How does a protein grip a helical surface where greasy and charged side chains lie side by side? Covering the greasy ones releases ordered water, while covering the charged ones carries a cost unless they find partners. That is the problem posed by our target, Regulator of microtubule dynamics protein 1 from Phytophthora, and our binder is a nanobody. Every structure and binding outcome here comes from computation, not measurement.

The target sequence, possibly a single domain of the protein: MVSAEALQVDELNNDITFDRRELLNKLKEMHAAHPEDIGVIWRLTRACYDVSNLKATSDNEKKNLIYDAHDIIKKALDLTQDNAEVHNW

The starting nanobody: DVQLQASGGGSVQAGGSLRLSCVASQNLDSLYFMGWYRQVPGSQRERVALIFTFGTFYAGSVEGRFTISRDNAKNSIYLQMNNLKPEDSAVYYCRAISDRSYWGQGTQVTVSS

Modelled complex:
Amino acid sequence: MVSAEALQVDELNNDITFDRRELLNKLKEMHAAHPEDIGVIWRLTRACYDVSNLKATSDNEKKNLIYDAHDIIKKALDLTQDNAEVHNW
Amino acid sequence: DVQLQASGGGSVQAGGSLRLSCVASQNLDSLYFMGWYRQVPGSQRERVALIFTFGTFYAGSVEGRFTISRDNAKNSIYLQMNNLKPEDSAVYYCRAISDRSYWGQGTQVTVSS
Repeated sequence: MVSAEALQVDELNNDITFDRRELLNKLKEMHAAHPEDIGVIWRLTRACYDVSNLKATSDNEKKNLIYDAHDIIKKALDLTQDNAEVHNW
Repeated sequence: DVQLQASGGGSVQAGGSLRLSCVASQNLDSLYFMGWYRQVPGSQRERVALIFTFGTFYAGSVEGRFTISRDNAKNSIYLQMNNLKPEDSAVYYCRAISDRSYWGQGTQVTVSS
């Protein structure tokens, strides 16, 4: 289910004039409030990639953004992993 | 519910190539992202590659050798596996992620030295 906040973010994302760093910051706040919401997490990952591709983004910041995005998504996917192996008692 | 049909596995010699395919039962744009995982007996499934509309992610052990791609018209993702090594031998699984996680049936890849 897509929340009102997620819909607002998607409208801002489609607006090419909206500052990509502001969008990233908004999604960091949303993620802090909803740390296990996969809909927020993949949008945050998208925002990290978008900022990493800006011309002004240094090579070091680009690397950190991509690492952070991958770390966030890995943790989320570990939380959604199939529990069948755990229940074989 | 998303149903996933993986294919393209087989046996090859080291240094060879294979291309895996995964067909989803619905439009890929209705999903957040998809990926490939692999599993050897006695181990947990290992993330190999993820694909989003905006980018891709690769495990370090396959980066530069494997390429994930998608074709929205065919509701499919692919994994092009080049320069295969014996340690790439595993059952490969396609995964789709939305509000839930969906898994396809595995397809076996066997790389002989």

Numbering runs sequentially along each chain, with no antibody scheme. Each trial is compared with the best design so far, the parent, and its changes are kept only if it scores higher.

We begin with F to M at position 57, in CDR2, which scores far above the parent and is kept. The ring lay against target H70 and K74; methionine holds both and adds I73. Elsewhere, the backbone of binder Y32 gains a hydrogen bond to target W42. A flexible nonpolar chain may follow this helix more closely than a rigid ring.

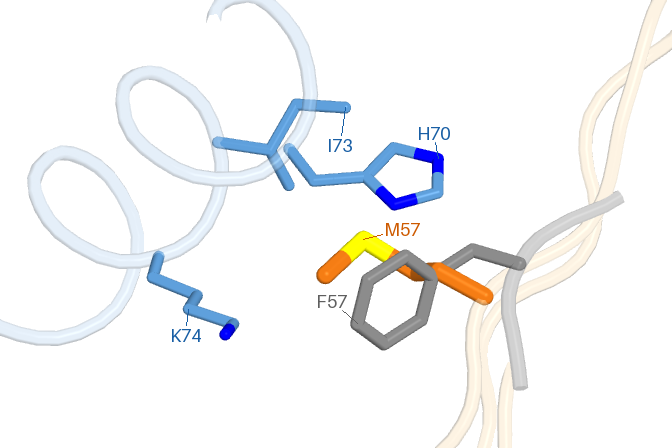
F to M at position 57 beside target H70, I73 and K74, with the old side chain gray, the new one orange and target residues blue. Only one of the repeated predictions is pictured each time, with dashes for its possible hydrogen bonds; the description keeps to bonds found in a majority of the models.

Next comes S to N at position 101, in CDR3, which is expected to hurt. Both side chains only graze target T80, so the contacts do not explain the loss.

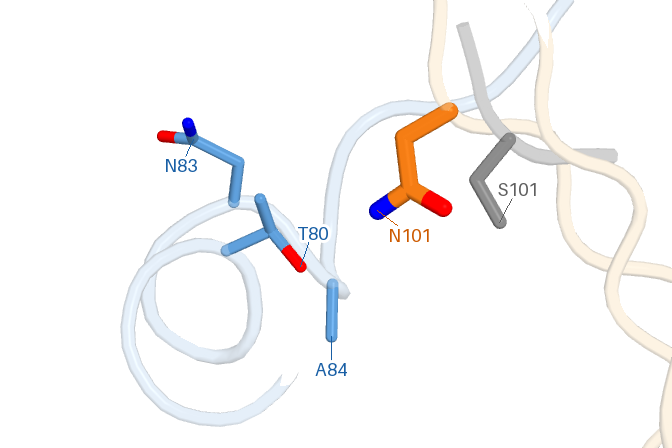
S to N at position 101, with target T80, N83 and A84.

Changing F to E at position 54, in CDR2, scores far below the parent. The phenylalanine rests on target W42, T45, R46 and Y49, whereas the variant cannot be placed reliably. A possible charge pair with that arginine is apparently no substitute for a broad nonpolar face.

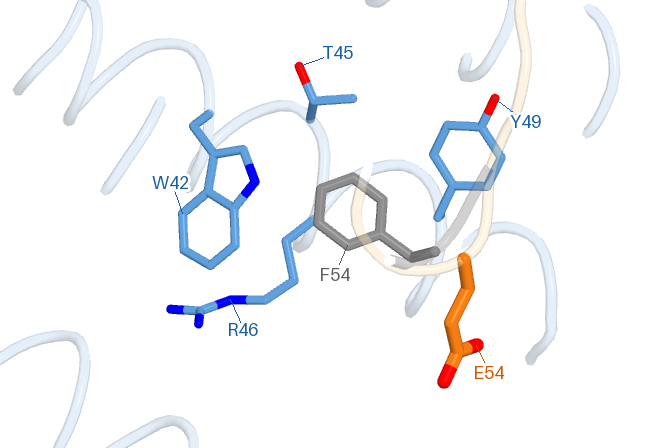
F to E at position 54, overlaid on the parent's pose, with target W42, T45, R46 and Y49.

In CDR1, F to V at position 33 is expected to hurt badly. The ring spans target I38, W42 and I73, but valine reaches only W42. The binder shifts, its Y32 loses target G39 and the backbone bond to W42, and its F54 also leaves W42. The large ring probably helps seat its neighbours.

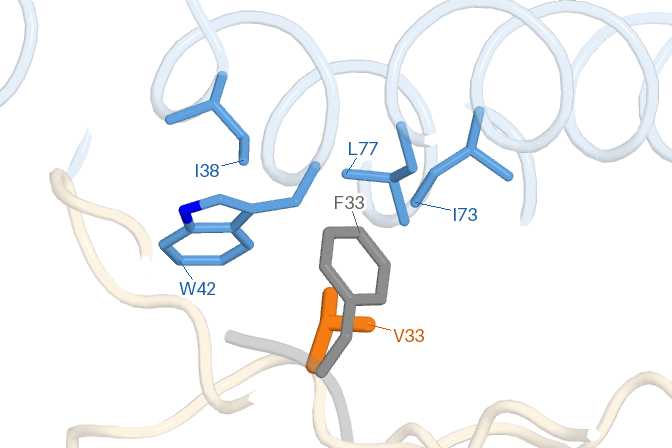
F to V at position 33, with target I38, W42, I73 and L77.

Now combine F to V at position 33, T to K at position 56 and S to D at position 101: the result scores far below the parent. Binder T56 only brushed target Y49 and H70, as S101 did T80, and no dependable complex emerges afterward. The valine was damaging alone, so we cannot tell what the charges add.

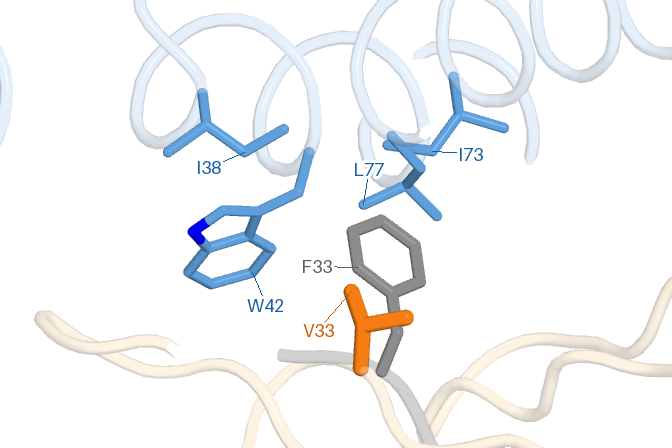
F to V at position 33 in the combined trial, with target I38, W42, I73 and L77.

With R to Y at position 95, in CDR3, the design scores about level with the parent, so arginine stays. Arginine skims target L77 and T80, while tyrosine settles on L77. But the binder shifts, its M57 leaves target K74, and its Y32 loses the backbone bond to target W42. Gain and losses may cancel.

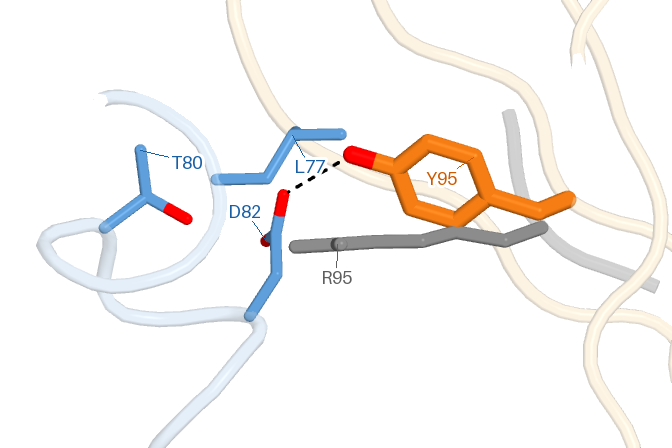
R to Y at position 95, with target L77, T80 and D82.

Together, Y to F at position 32, F to M at position 54 and S to R at position 101 are expected to hurt greatly. The binder docks differently. Its residue 32 gives up hydrogen bonds to target W42 and R43 and moves toward I41, I73 and A76. Binder M54 keeps only target T45 and Y49, while binder R101 bonds to the backbone of target L79 and T80. New contacts need not mean a better interface, though no single change can be blamed.

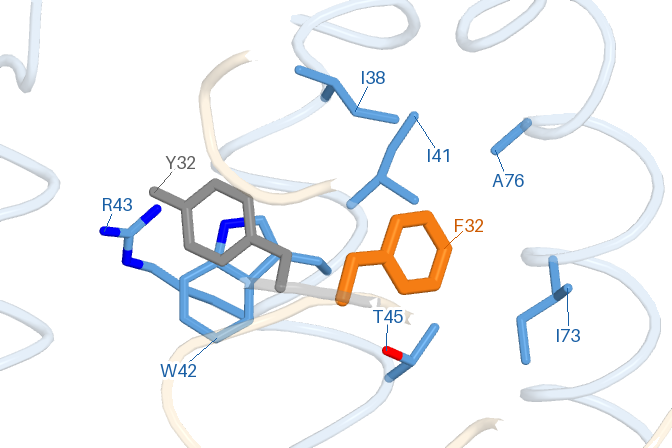
Y to F at position 32, with target I38, I41, W42, R43, I73 and A76.

Y to D at position 32 falls far below the parent. This CDR1 tyrosine covers target I38, G39 and W42 and hydrogen-bonds to R43; with aspartate, the binder finds no convincing placement. A short, charged side chain is probably poor cover for that nonpolar patch.

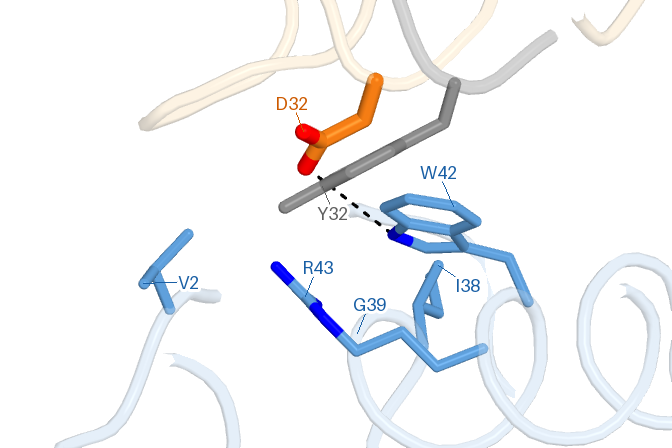
Y to D at position 32, with target I38, G39, W42 and R43.

M to E at position 57 is expected to hurt severely. Methionine fits against target H70, I73 and K74, while glutamate loses I73 and hardly meets the other two. Despite the nearby lysine, this spot seems to reward nonpolar packing over charge.

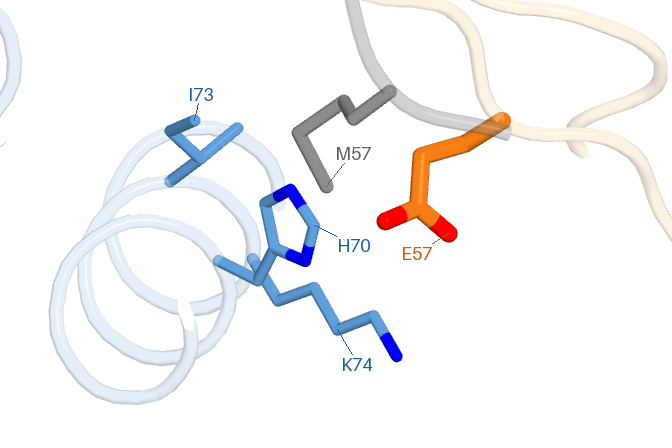
M to E at position 57, with target H70, I73 and K74.

Within CDR2, L to F at position 50, G to P at position 55 and T to F at position 56 jointly score far below the parent. Binder L50 leaned on target L77, G55 grazed Y49, and T56 grazed Y49 and H70. The variant has no trustworthy bound arrangement. Added bulk or a stiffened turn could be responsible, but we cannot separate them.

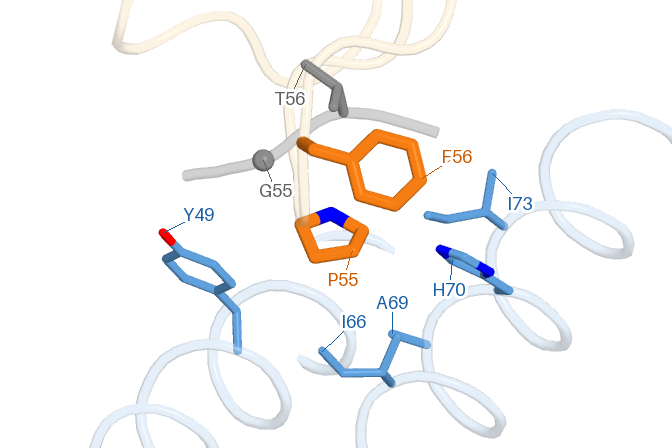
G to P at position 55 and T to F at position 56, with target Y49, I66, A69, H70 and I73.

R to W at position 95 is expected to help, and gives us a new parent. Tryptophan turns a glancing contact with target L77 into real packing, although binder R47 no longer rests on target K74. Tyrosine reached that leucine too, so the advantage may lie in covering it without displacing the binder.

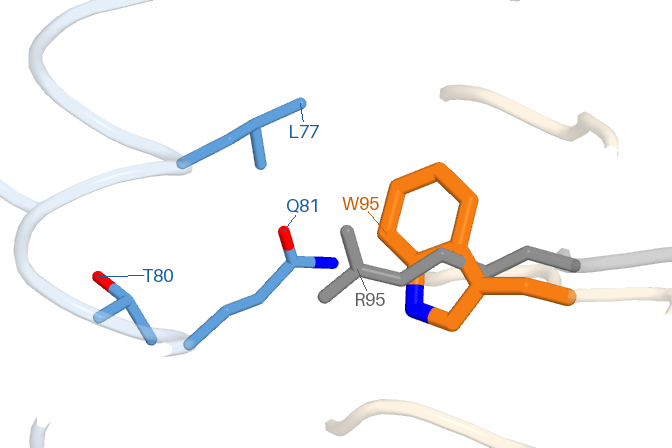
R to W at position 95, with target L77, T80 and Q81.

D to S at position 29, T to D at position 53 and S to N at position 101 together score above the parent, and all are kept. Position 29 makes no lasting contact either way. Binder D53 presses on target W42, which threonine only skimmed, and binder I97 gains target L77. Position 101, out of steady contact in this parent, now hydrogen-bonds to target Q81 and the T80 backbone. Remember that this asparagine alone scored below an earlier parent: its value may depend on context, and the credit belongs to the set.

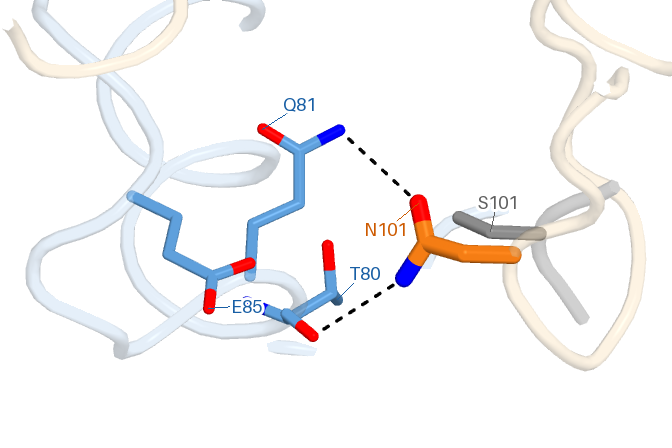
S to N at position 101, with target T80, Q81 and E85.

The combination of F to M at position 52, G to A at position 55 and I to V at position 97 is expected to hurt. Binder residue 52 loses target T45 and Y49, keeping I73, while the alanine closes on Y49. The valine loses target L77 and scarcely reaches I38. The lost packing plausibly outweighs one added methyl group.

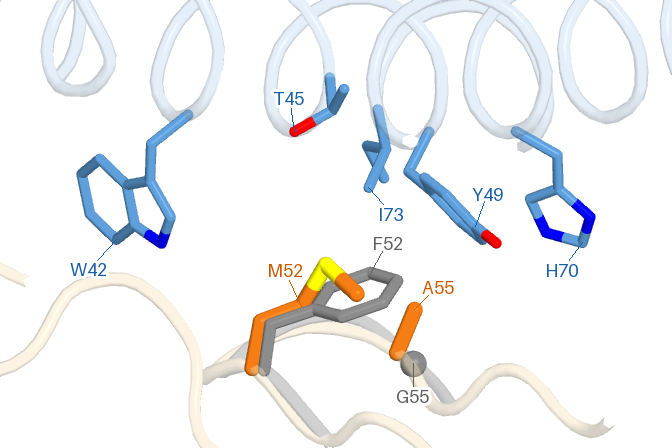
F to M at position 52 and G to A at position 55, with target W42, T45, Y49, H70 and I73.

Y to G at position 32 puts the design far below the parent. Of the tyrosine's contacts with target I38, G39, W42 and R43, only a trace at W42 survives. The binder shifts and picks up other contacts, but its F33 leaves target I38, its Y37 loses a hydrogen bond to target Q81, and its R47 loses a salt bridge to target D78. The tyrosine appears to anchor the wider interface.

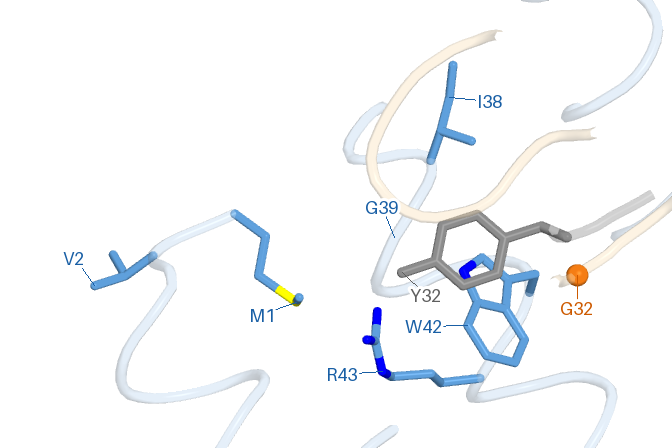
Y to G at position 32, with target I38, G39, W42 and R43.

F to L at position 33 is expected to hurt a great deal. Leucine keeps target I73 but loses I38 and W42, and binder Y32, F52 and I97 lose their links to target R43, Y49 and I38, respectively. Taken with valine, this suggests that greasiness is insufficient without the ring's reach and flat shape.

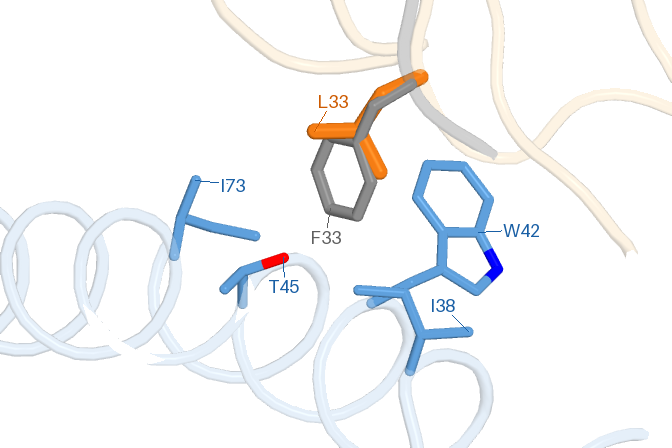
F to L at position 33, with target I38, W42, T45 and I73.

After N to Y at position 101, the design scores far below the parent. Tyrosine lies on target T80 and A84 and bonds to the L77 backbone, but the asparagine's bonds to T80 and Q81 disappear, as does the bond from binder Y37 to target Q81. The ring may disrupt a small polar network.

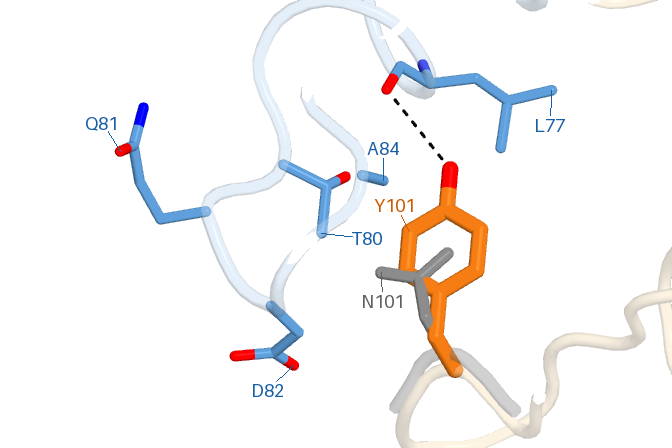
N to Y at position 101, with target L77, T80, Q81 and A84.

F to Y at position 54 is expected to hurt. The ring retains target W42, R46 and Y49 but loses T45, and binder D53 comes off target W42. Even one added hydroxyl seems to disturb the fit.

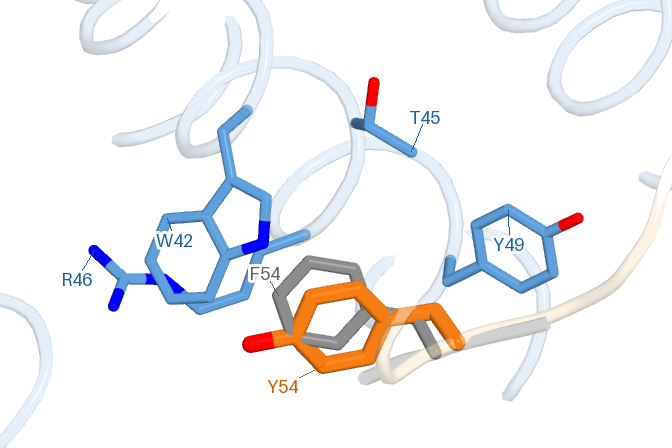
F to Y at position 54, with target W42, T45, R46 and Y49.

The best design overall therefore carries S29, D53, M57, W95 and N101. It scores far above the start, and its interface is predicted with confidence.

Its sequence: DVQLQASGGGSVQAGGSLRLSCVASQNLSSLYFMGWYRQVPGSQRERVALIFDFGTMYAGSVEGRFTISRDNAKNSIYLQMNNLKPEDSAVYYCWAISDRNYWGQGTQVTVSS

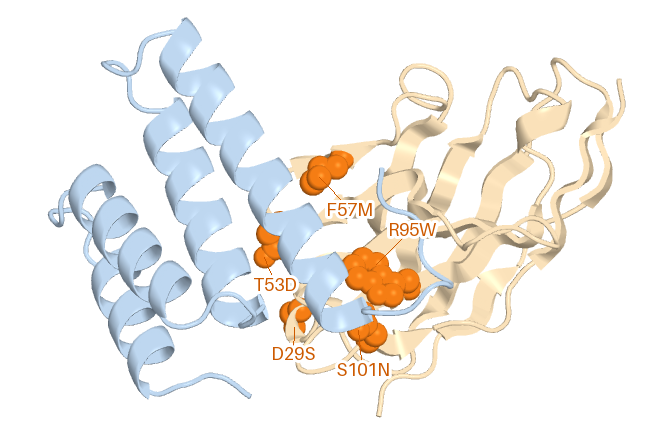
The whole final complex, with the target pale blue, the binder pale orange and side chains that differ from the start as orange spheres.

So what does this target want? The predictions favor an aromatic core, with binder Y32, F33 and F54 gathered around target W42, and binder F52 alongside on target T45, Y49 and I73. They favor flexible, nonpolar methionine at position 57 and tryptophan at position 95 over target L77. At the polar edge, the preferred design pairs binder R47 with target D78, and binder Y37 and N101 with target Q81, though that asparagine was an improvement only in company with S29 and D53.

The predictions argue against shrinking the rings at positions 32 and 33, adding a hydroxyl at 54, or putting a bulky ring at 101. They also disfavor acids at 32, 54 and 57: each has a positive target residue nearby, yet at each the modelled binding is better with a side chain that covers nonpolar surface.